Q: The target is the bacterial UPF0102 protein CSB33_01035.

Target sequence: MTALSRDFGRRCEERAAAWLAEQGYEILERNYVTPLGEIDLIARDRDVTVFIEVKARRDTRFGHPKQAVNRRKQEKLRRAGLFYLKSVQKTGCRMRFDVVAMIVPETGAPQMELIRNAF

Starting minibinder: QSQDLRGLDVEKGDEYLLDVKDRDGIISEEIVHVDDVYKIAGQRIAMAYVVAEPENDRPYLVYKLN

All structures and effects described here are unverified predictions from a structural model.

The first trial is Lys64Tyr, in the binder's fourth strand, where lysine rests against target Thr91. What's the likely effect?

A: Likely a gain in binding, so this becomes the parent sequence. Tyrosine keeps the Thr91 contact and hydrogen-bonds to the backbone of target Lys90. A neutral ring probably suits this lysine-bearing loop better than another positive charge.

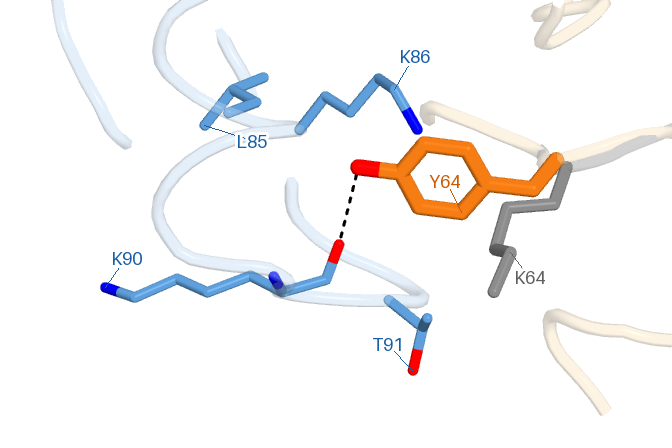
Lys64Tyr near target Lys90 and Thr91, with the old side chain gray, the new one orange and target residues blue. Only one of the repeated predictions is pictured each time, with dashes for its possible hydrogen bonds; the discussion ignores those that don't recur across predictions.

Q: Binder loop residue Asn56 makes a backbone hydrogen bond to target Asn117. Tell me if Asn56Asp compromises binding.

A: Yes, predicted binding is compromised, and the parent stays. Aspartate only grazes Asn117, so the missing hydrogen bond may be the cost.

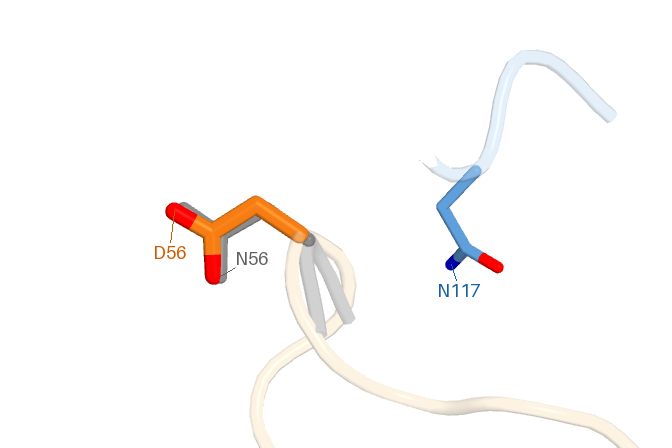
Asn56Asp beside target Asn117.

Q: Next is Asp22Tyr/Glu53His/Asp57Glu/Pro59Met. Asp22, in the first strand, brushes target Asp47. In the loop, Glu53 and Asp57 form salt bridges with target Arg94 and Arg116 respectively, while Pro59 contacts target Val48 and Arg94. Is binding preserved, improved, or reduced?

A: Greatly reduced, in the prediction. Both bridges disappear, Met59 retains only Val48, and Tyr22 just skims Arg94. Losing the charge pairs probably hurts, though no single replacement can be blamed.

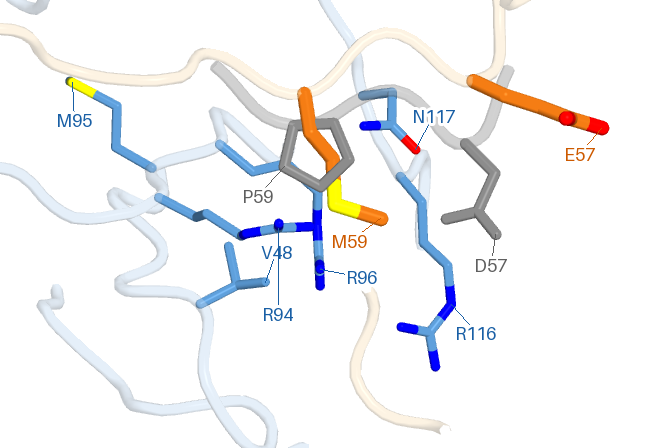
Pro59Met and Asp57Glu near target Val48, Arg94 and Arg116.

Q: What's the likely effect of Asp57Ile alone, at the binder position paired with target Arg116?

A: Likely a large loss, with no reliable bound arrangement. Isoleucine cannot form a salt bridge, and its branched side chain may fit the loop poorly.

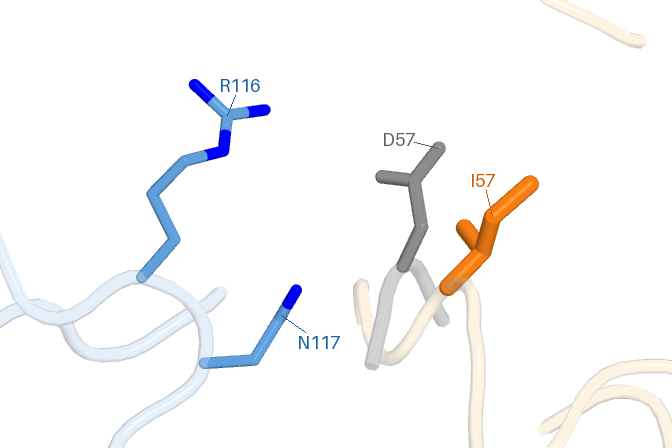
Asp57Ile near target Arg116 and Asn117.

Q: Binder Arg23 lies against target Arg46, and Ala41 grazes target Lys86. Tyr38, in the second strand, hydrogen-bonds to target Glu75 and Arg78 and covers Arg79 and Leu82. Pro59 meets target Val48 and Arg94. Tell me if Arg23Pro/Tyr38Phe/Ala41Gly/Pro59Tyr compromises binding.

A: Yes, severely, according to the model. Pro23 gains a backbone hydrogen bond with target Asp47, and Tyr59 reaches target Arg96 and Arg116. However, Phe38 lacks the hydroxyl and loses Glu75 and Arg78, and binder Asp57 loses its bridge. Those losses may outweigh the gains, but the individual effects are inseparable.

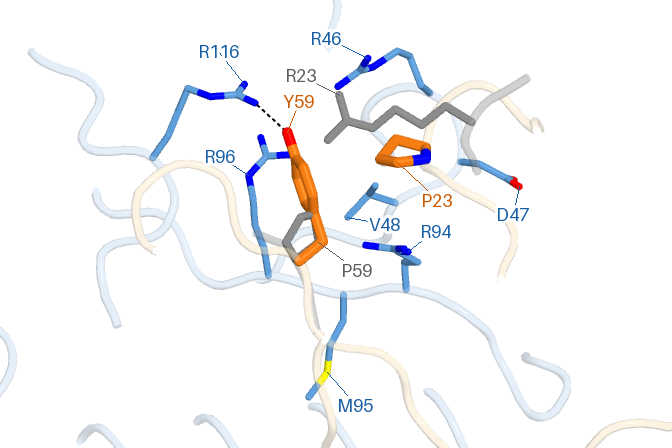
Pro59Tyr and Arg23Pro near target Asp47, Val48, Arg94 and Arg116.

Q: Met47, in the binder's third strand, nestles among target Arg78, Leu82, Met95 and Phe97. Is binding preserved, improved, or reduced following Met47Trp?

A: Predicted binding is sharply reduced, and the binder's placement becomes uncertain. A rigid double ring is probably too bulky for a space that flexible methionine fits.

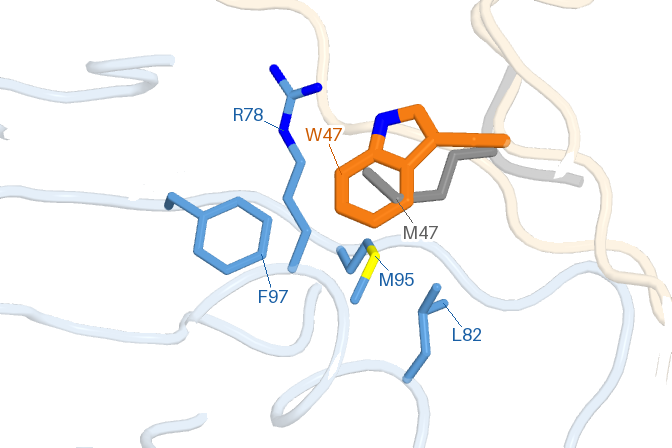
Met47Trp among target Arg78, Leu82, Met95 and Phe97.

Q: Binder Ile40 touches target Leu36, Arg79 and Phe83, Glu55 brushes target Asn117, and Asp57 pairs with target Arg116. Tyr60, in the fourth strand, hydrogen-bonds to target Arg78 and the Met95 backbone, and lies against Met95, Phe97 and Phe119. What's the likely effect of Ile40Leu/Glu55Asp/Asp57Glu/Tyr60Arg?

A: Likely a large loss, without a convincing complex. Tyr60Arg is the most drastic chemical change, but this trial cannot single it out.

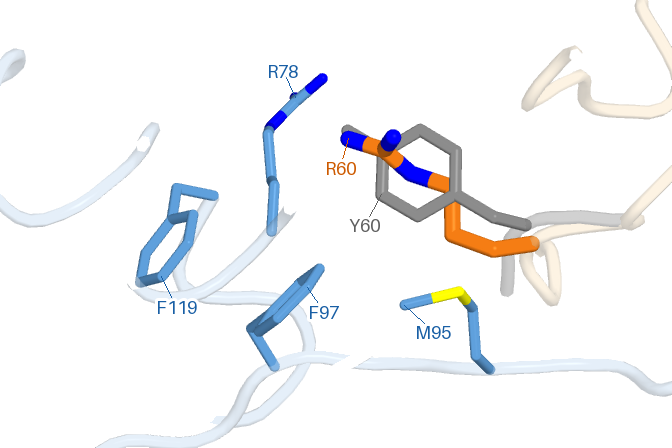
Tyr60Arg, overlaid on the parent's pose, near target Arg78, Met95, Phe97 and Phe119.

Q: Tell me if Tyr60Arg alone, at that same aromatic contact, compromises binding.

A: Yes, it is enough for a severe predicted loss, again with no dependable placement. Arginine would bring positive charge into a hydrophobic patch beside target Arg78, which probably suits neither.

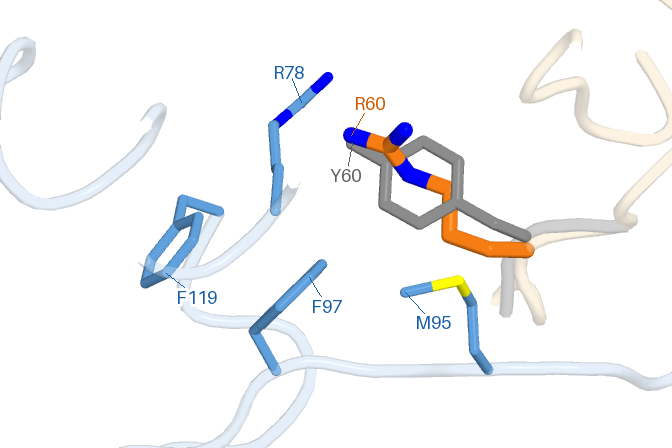
Tyr60Arg alone, superimposed on the parent's pose, beside target Arg78, Met95 and Phe97.

Q: Is binding preserved, improved, or reduced following Asp57Ala, again at the partner of target Arg116?

A: Greatly reduced, by prediction. Alanine makes only glancing contact with target Asn117. Since small and bulky replacements both fare poorly, this parent appears to depend on the aspartate itself, through its bridge or its influence on loop shape.

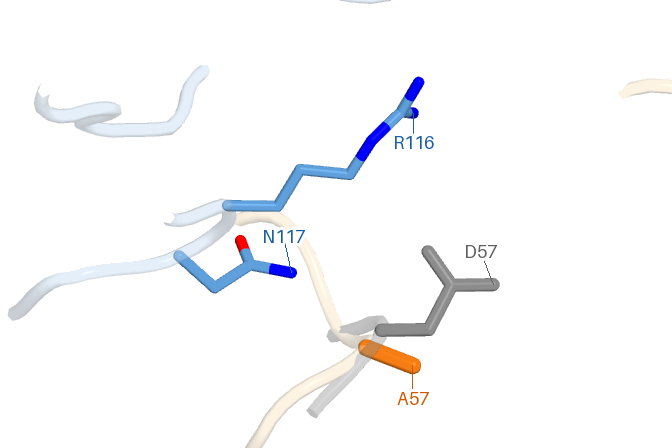
Asp57Ala near target Arg116 and Asn117.

Q: What's the likely effect of Tyr38Leu, where the binder's ring spans target Glu75, Arg78, Arg79 and Leu82?

A: Likely a large loss, and the model cannot place the binder with confidence. Leucine offers neither the broad ring nor the hydroxyl, and this partly charged helix probably favors both.

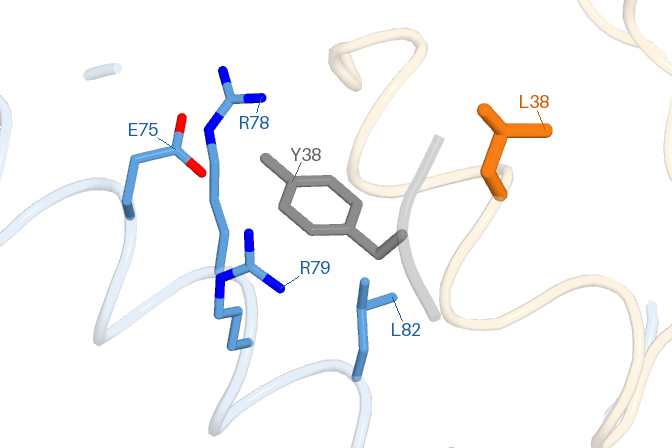
Tyr38Leu, laid onto the parent's pose, near target Glu75, Arg78, Arg79 and Leu82.

Q: Binder Pro59 touches target Val48 and Arg94, with a backbone hydrogen bond to the latter. Tell me if Pro59Asp compromises binding.

A: It doesn't; it strengthens predicted binding and gives the new parent sequence. Aspartate keeps both neighbors and forms a salt bridge with Arg94, the likely source of the gain. Binder Arg58 adds a backbone hydrogen bond to target Asn117. The bridge from binder Asp57 to target Arg116 disappears, so it is not indispensable.

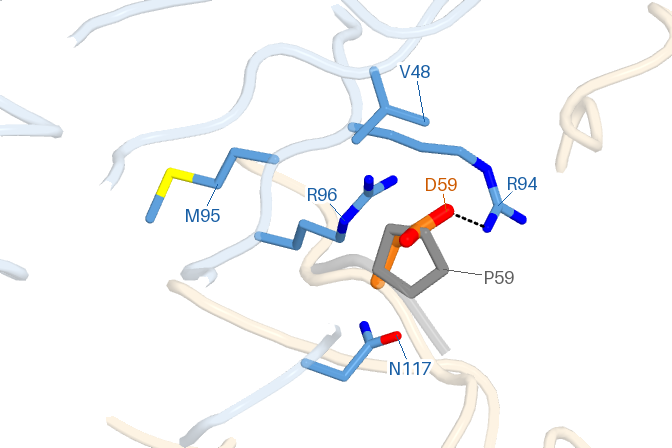
Pro59Asp near target Val48, Arg94 and Asn117.

Q: Lys39, in the binder's second strand, has no lasting target contact. Is binding preserved, improved, or reduced following Lys39Glu?

A: Preserved, in the model, and the parent is unchanged. Glutamate only brushes target Arg79, apparently too loosely to matter.

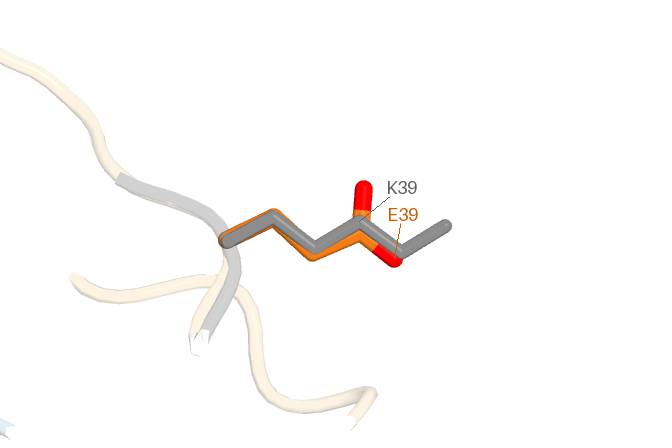
Lys39Glu, with no target residue near enough to draw.

Q: Binder loop residue Ala41 sits against target Lys86. What's the likely effect of Ala41Val?

A: Likely a large loss, with no trustworthy bound structure. The extra bulk may be awkward in this parent's loop, but no contacts are available to confirm that.

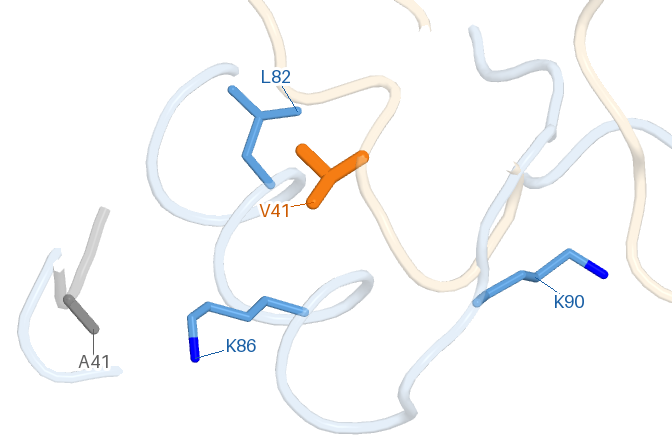
Ala41Val, overlaid on the parent's pose, near target Leu82, Lys86 and Lys90.

Q: Binder Lys21 makes a backbone hydrogen bond to target Arg94, Asp35 pairs with target Arg78, Ile45 leans on target Leu82, and Asp57 skims target Asn117. Tell me if Lys21Gly/Asp35Asn/Ile45Lys/Asp57Gln compromises binding.

A: Yes, heavily, in the prediction, and no clear docking emerges. Removing acids and putting lysine against Leu82 plausibly clash with this basic, partly hydrophobic surface, though none is tested alone.

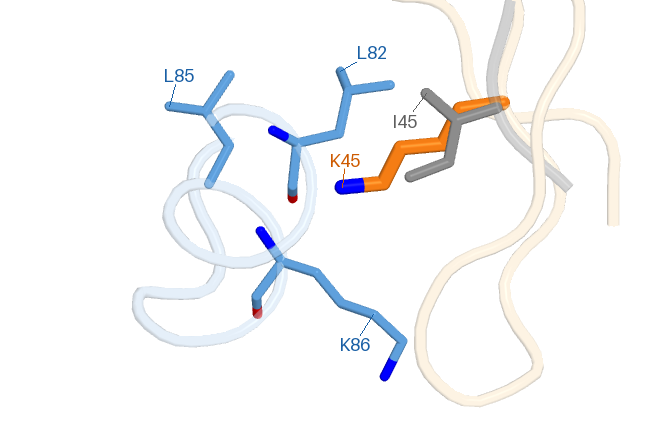
Ile45Lys, superimposed on the parent's pose, near target Leu82, Leu85 and Lys86.

Q: Gln3, near the binder's N-terminus, makes no steady target contact. Is binding preserved, improved, or reduced following Gln3Asn?

A: Preserved, as modelled. Asparagine also stays clear of the target, and the parent is kept.

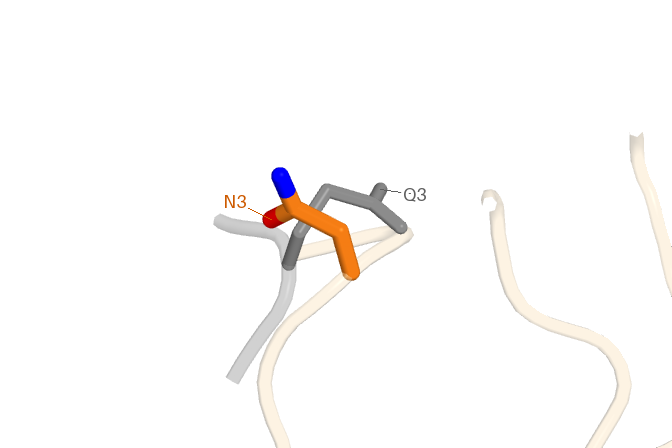
Gln3Asn, with no target residue within drawing range.

Q: What's the likely effect of Lys21Arg, where the binder's first strand makes that backbone hydrogen bond to target Arg94?

A: Likely no real change, so it is not carried forward. Charge and hydrogen bond both persist, and a new bond from binder Asp59 to target Asn117 brings no evident benefit.

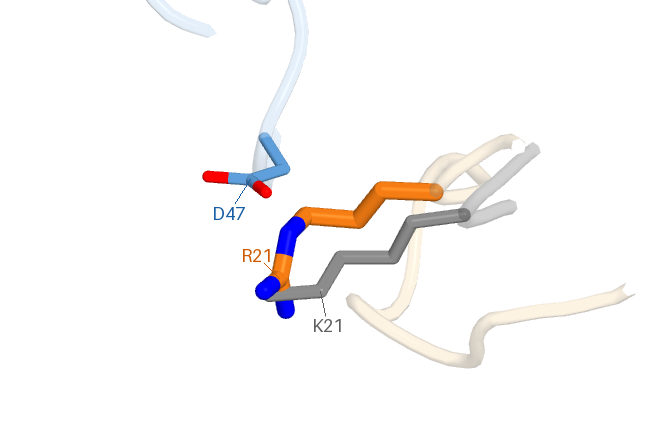
Lys21Arg near target Asp47.

Q: Binder Asp59 touches target Val48 and pairs with Arg94. Tell me if Asp59Gln compromises binding.

A: Yes, the predicted loss is large. Glutamine contacts target Val48 and Arg96 but loses Arg94, and binder Asp24 loses its bridge to target Arg46. This supports the idea that negative charge is what makes Asp59 valuable.

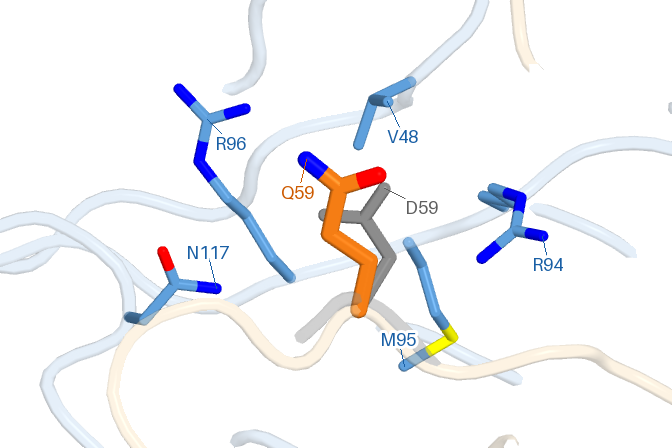
Asp59Gln near target Val48, Arg94 and Arg96.

Q: Binder Glu11 and Lys39 lack steady target contacts, Ala41 rests against target Lys86, and Asn56 now only grazes target Asn117. Is binding preserved, improved, or reduced following Glu11Lys/Lys39Glu/Ala41Val/Asn56Asp?

A: Improved, in the prediction, and all are carried forward. Val41 meets target Phe83, and binder Val62 and Arg23 gain backbone hydrogen bonds with target Gly92 and Asp47 respectively, although binder Asp35 loses its bridge to target Arg78. Lys11 stays clear, while Glu39 and Asp56 make only faint contact.

Separately, Ala41Val and Asn56Asp lower predicted binding, the latter in an earlier parent, and Lys39Glu is neutral. The combination may seat the binder differently, but the contacts don't reveal which replacement enables that.

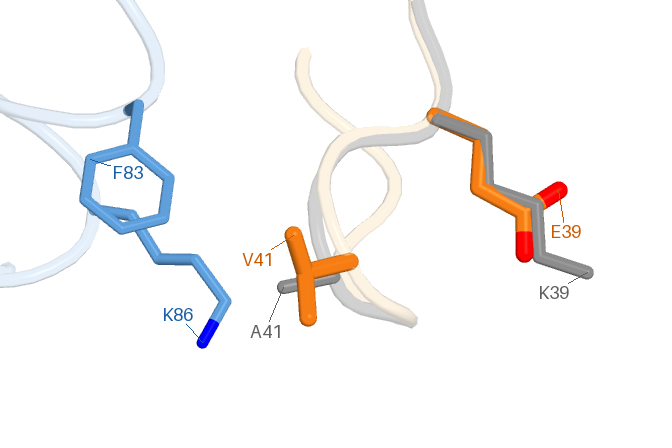
Ala41Val and Lys39Glu, shown with target Phe83 and Lys86.

Q: Which design is best overall?

A: The one carrying Glu11Lys/Lys39Glu/Ala41Val/Asn56Asp/Pro59Asp/Lys64Tyr. Its predicted binding is far better than the starting design's, with a confidently modelled interface.

Final sequence: QSQDLRGLDVKKGDEYLLDVKDRDGIISEEIVHVDDVYEIVGQRIAMAYVVAEPEDDRDYLVYYLN

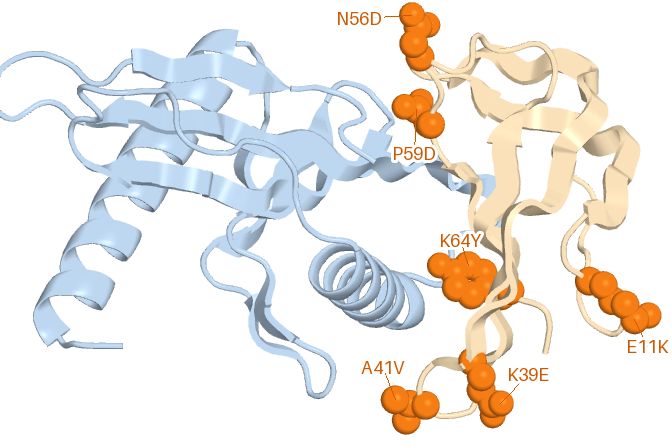
The whole final complex, with the target pale blue, the binder pale orange and side chains that differ from the start as orange spheres.

Q: What does this target want from a binder?

A: The predictions favor a strand that pairs, through the backbones of binder Tyr60 and Val62, with the target strand from Gly92 to Met95. Hydrophobic side chains at binder positions 40, 45, 47 and 62 cover the patch around target Leu82, Phe83 and Met95, with flexible methionine preferred to tryptophan at 47.

Tyrosines suit the places where nonpolar and polar surfaces meet: binder position 38 against the target helix, 60 against target Met95 and Phe97, and 64 near target Lys90. Acids suit the target's arginines, with binder Glu53 and Asp59 facing Arg94 and binder Asp24 facing Arg46.

The predictions disfavor positive charge at binder position 60, leucine at 38, and giving up the acid at 59 or, at least while 59 is proline, the aspartate at 57. Valine at 41 is favored only in combination, so loop replacements are best judged alongside the rest of the sequence.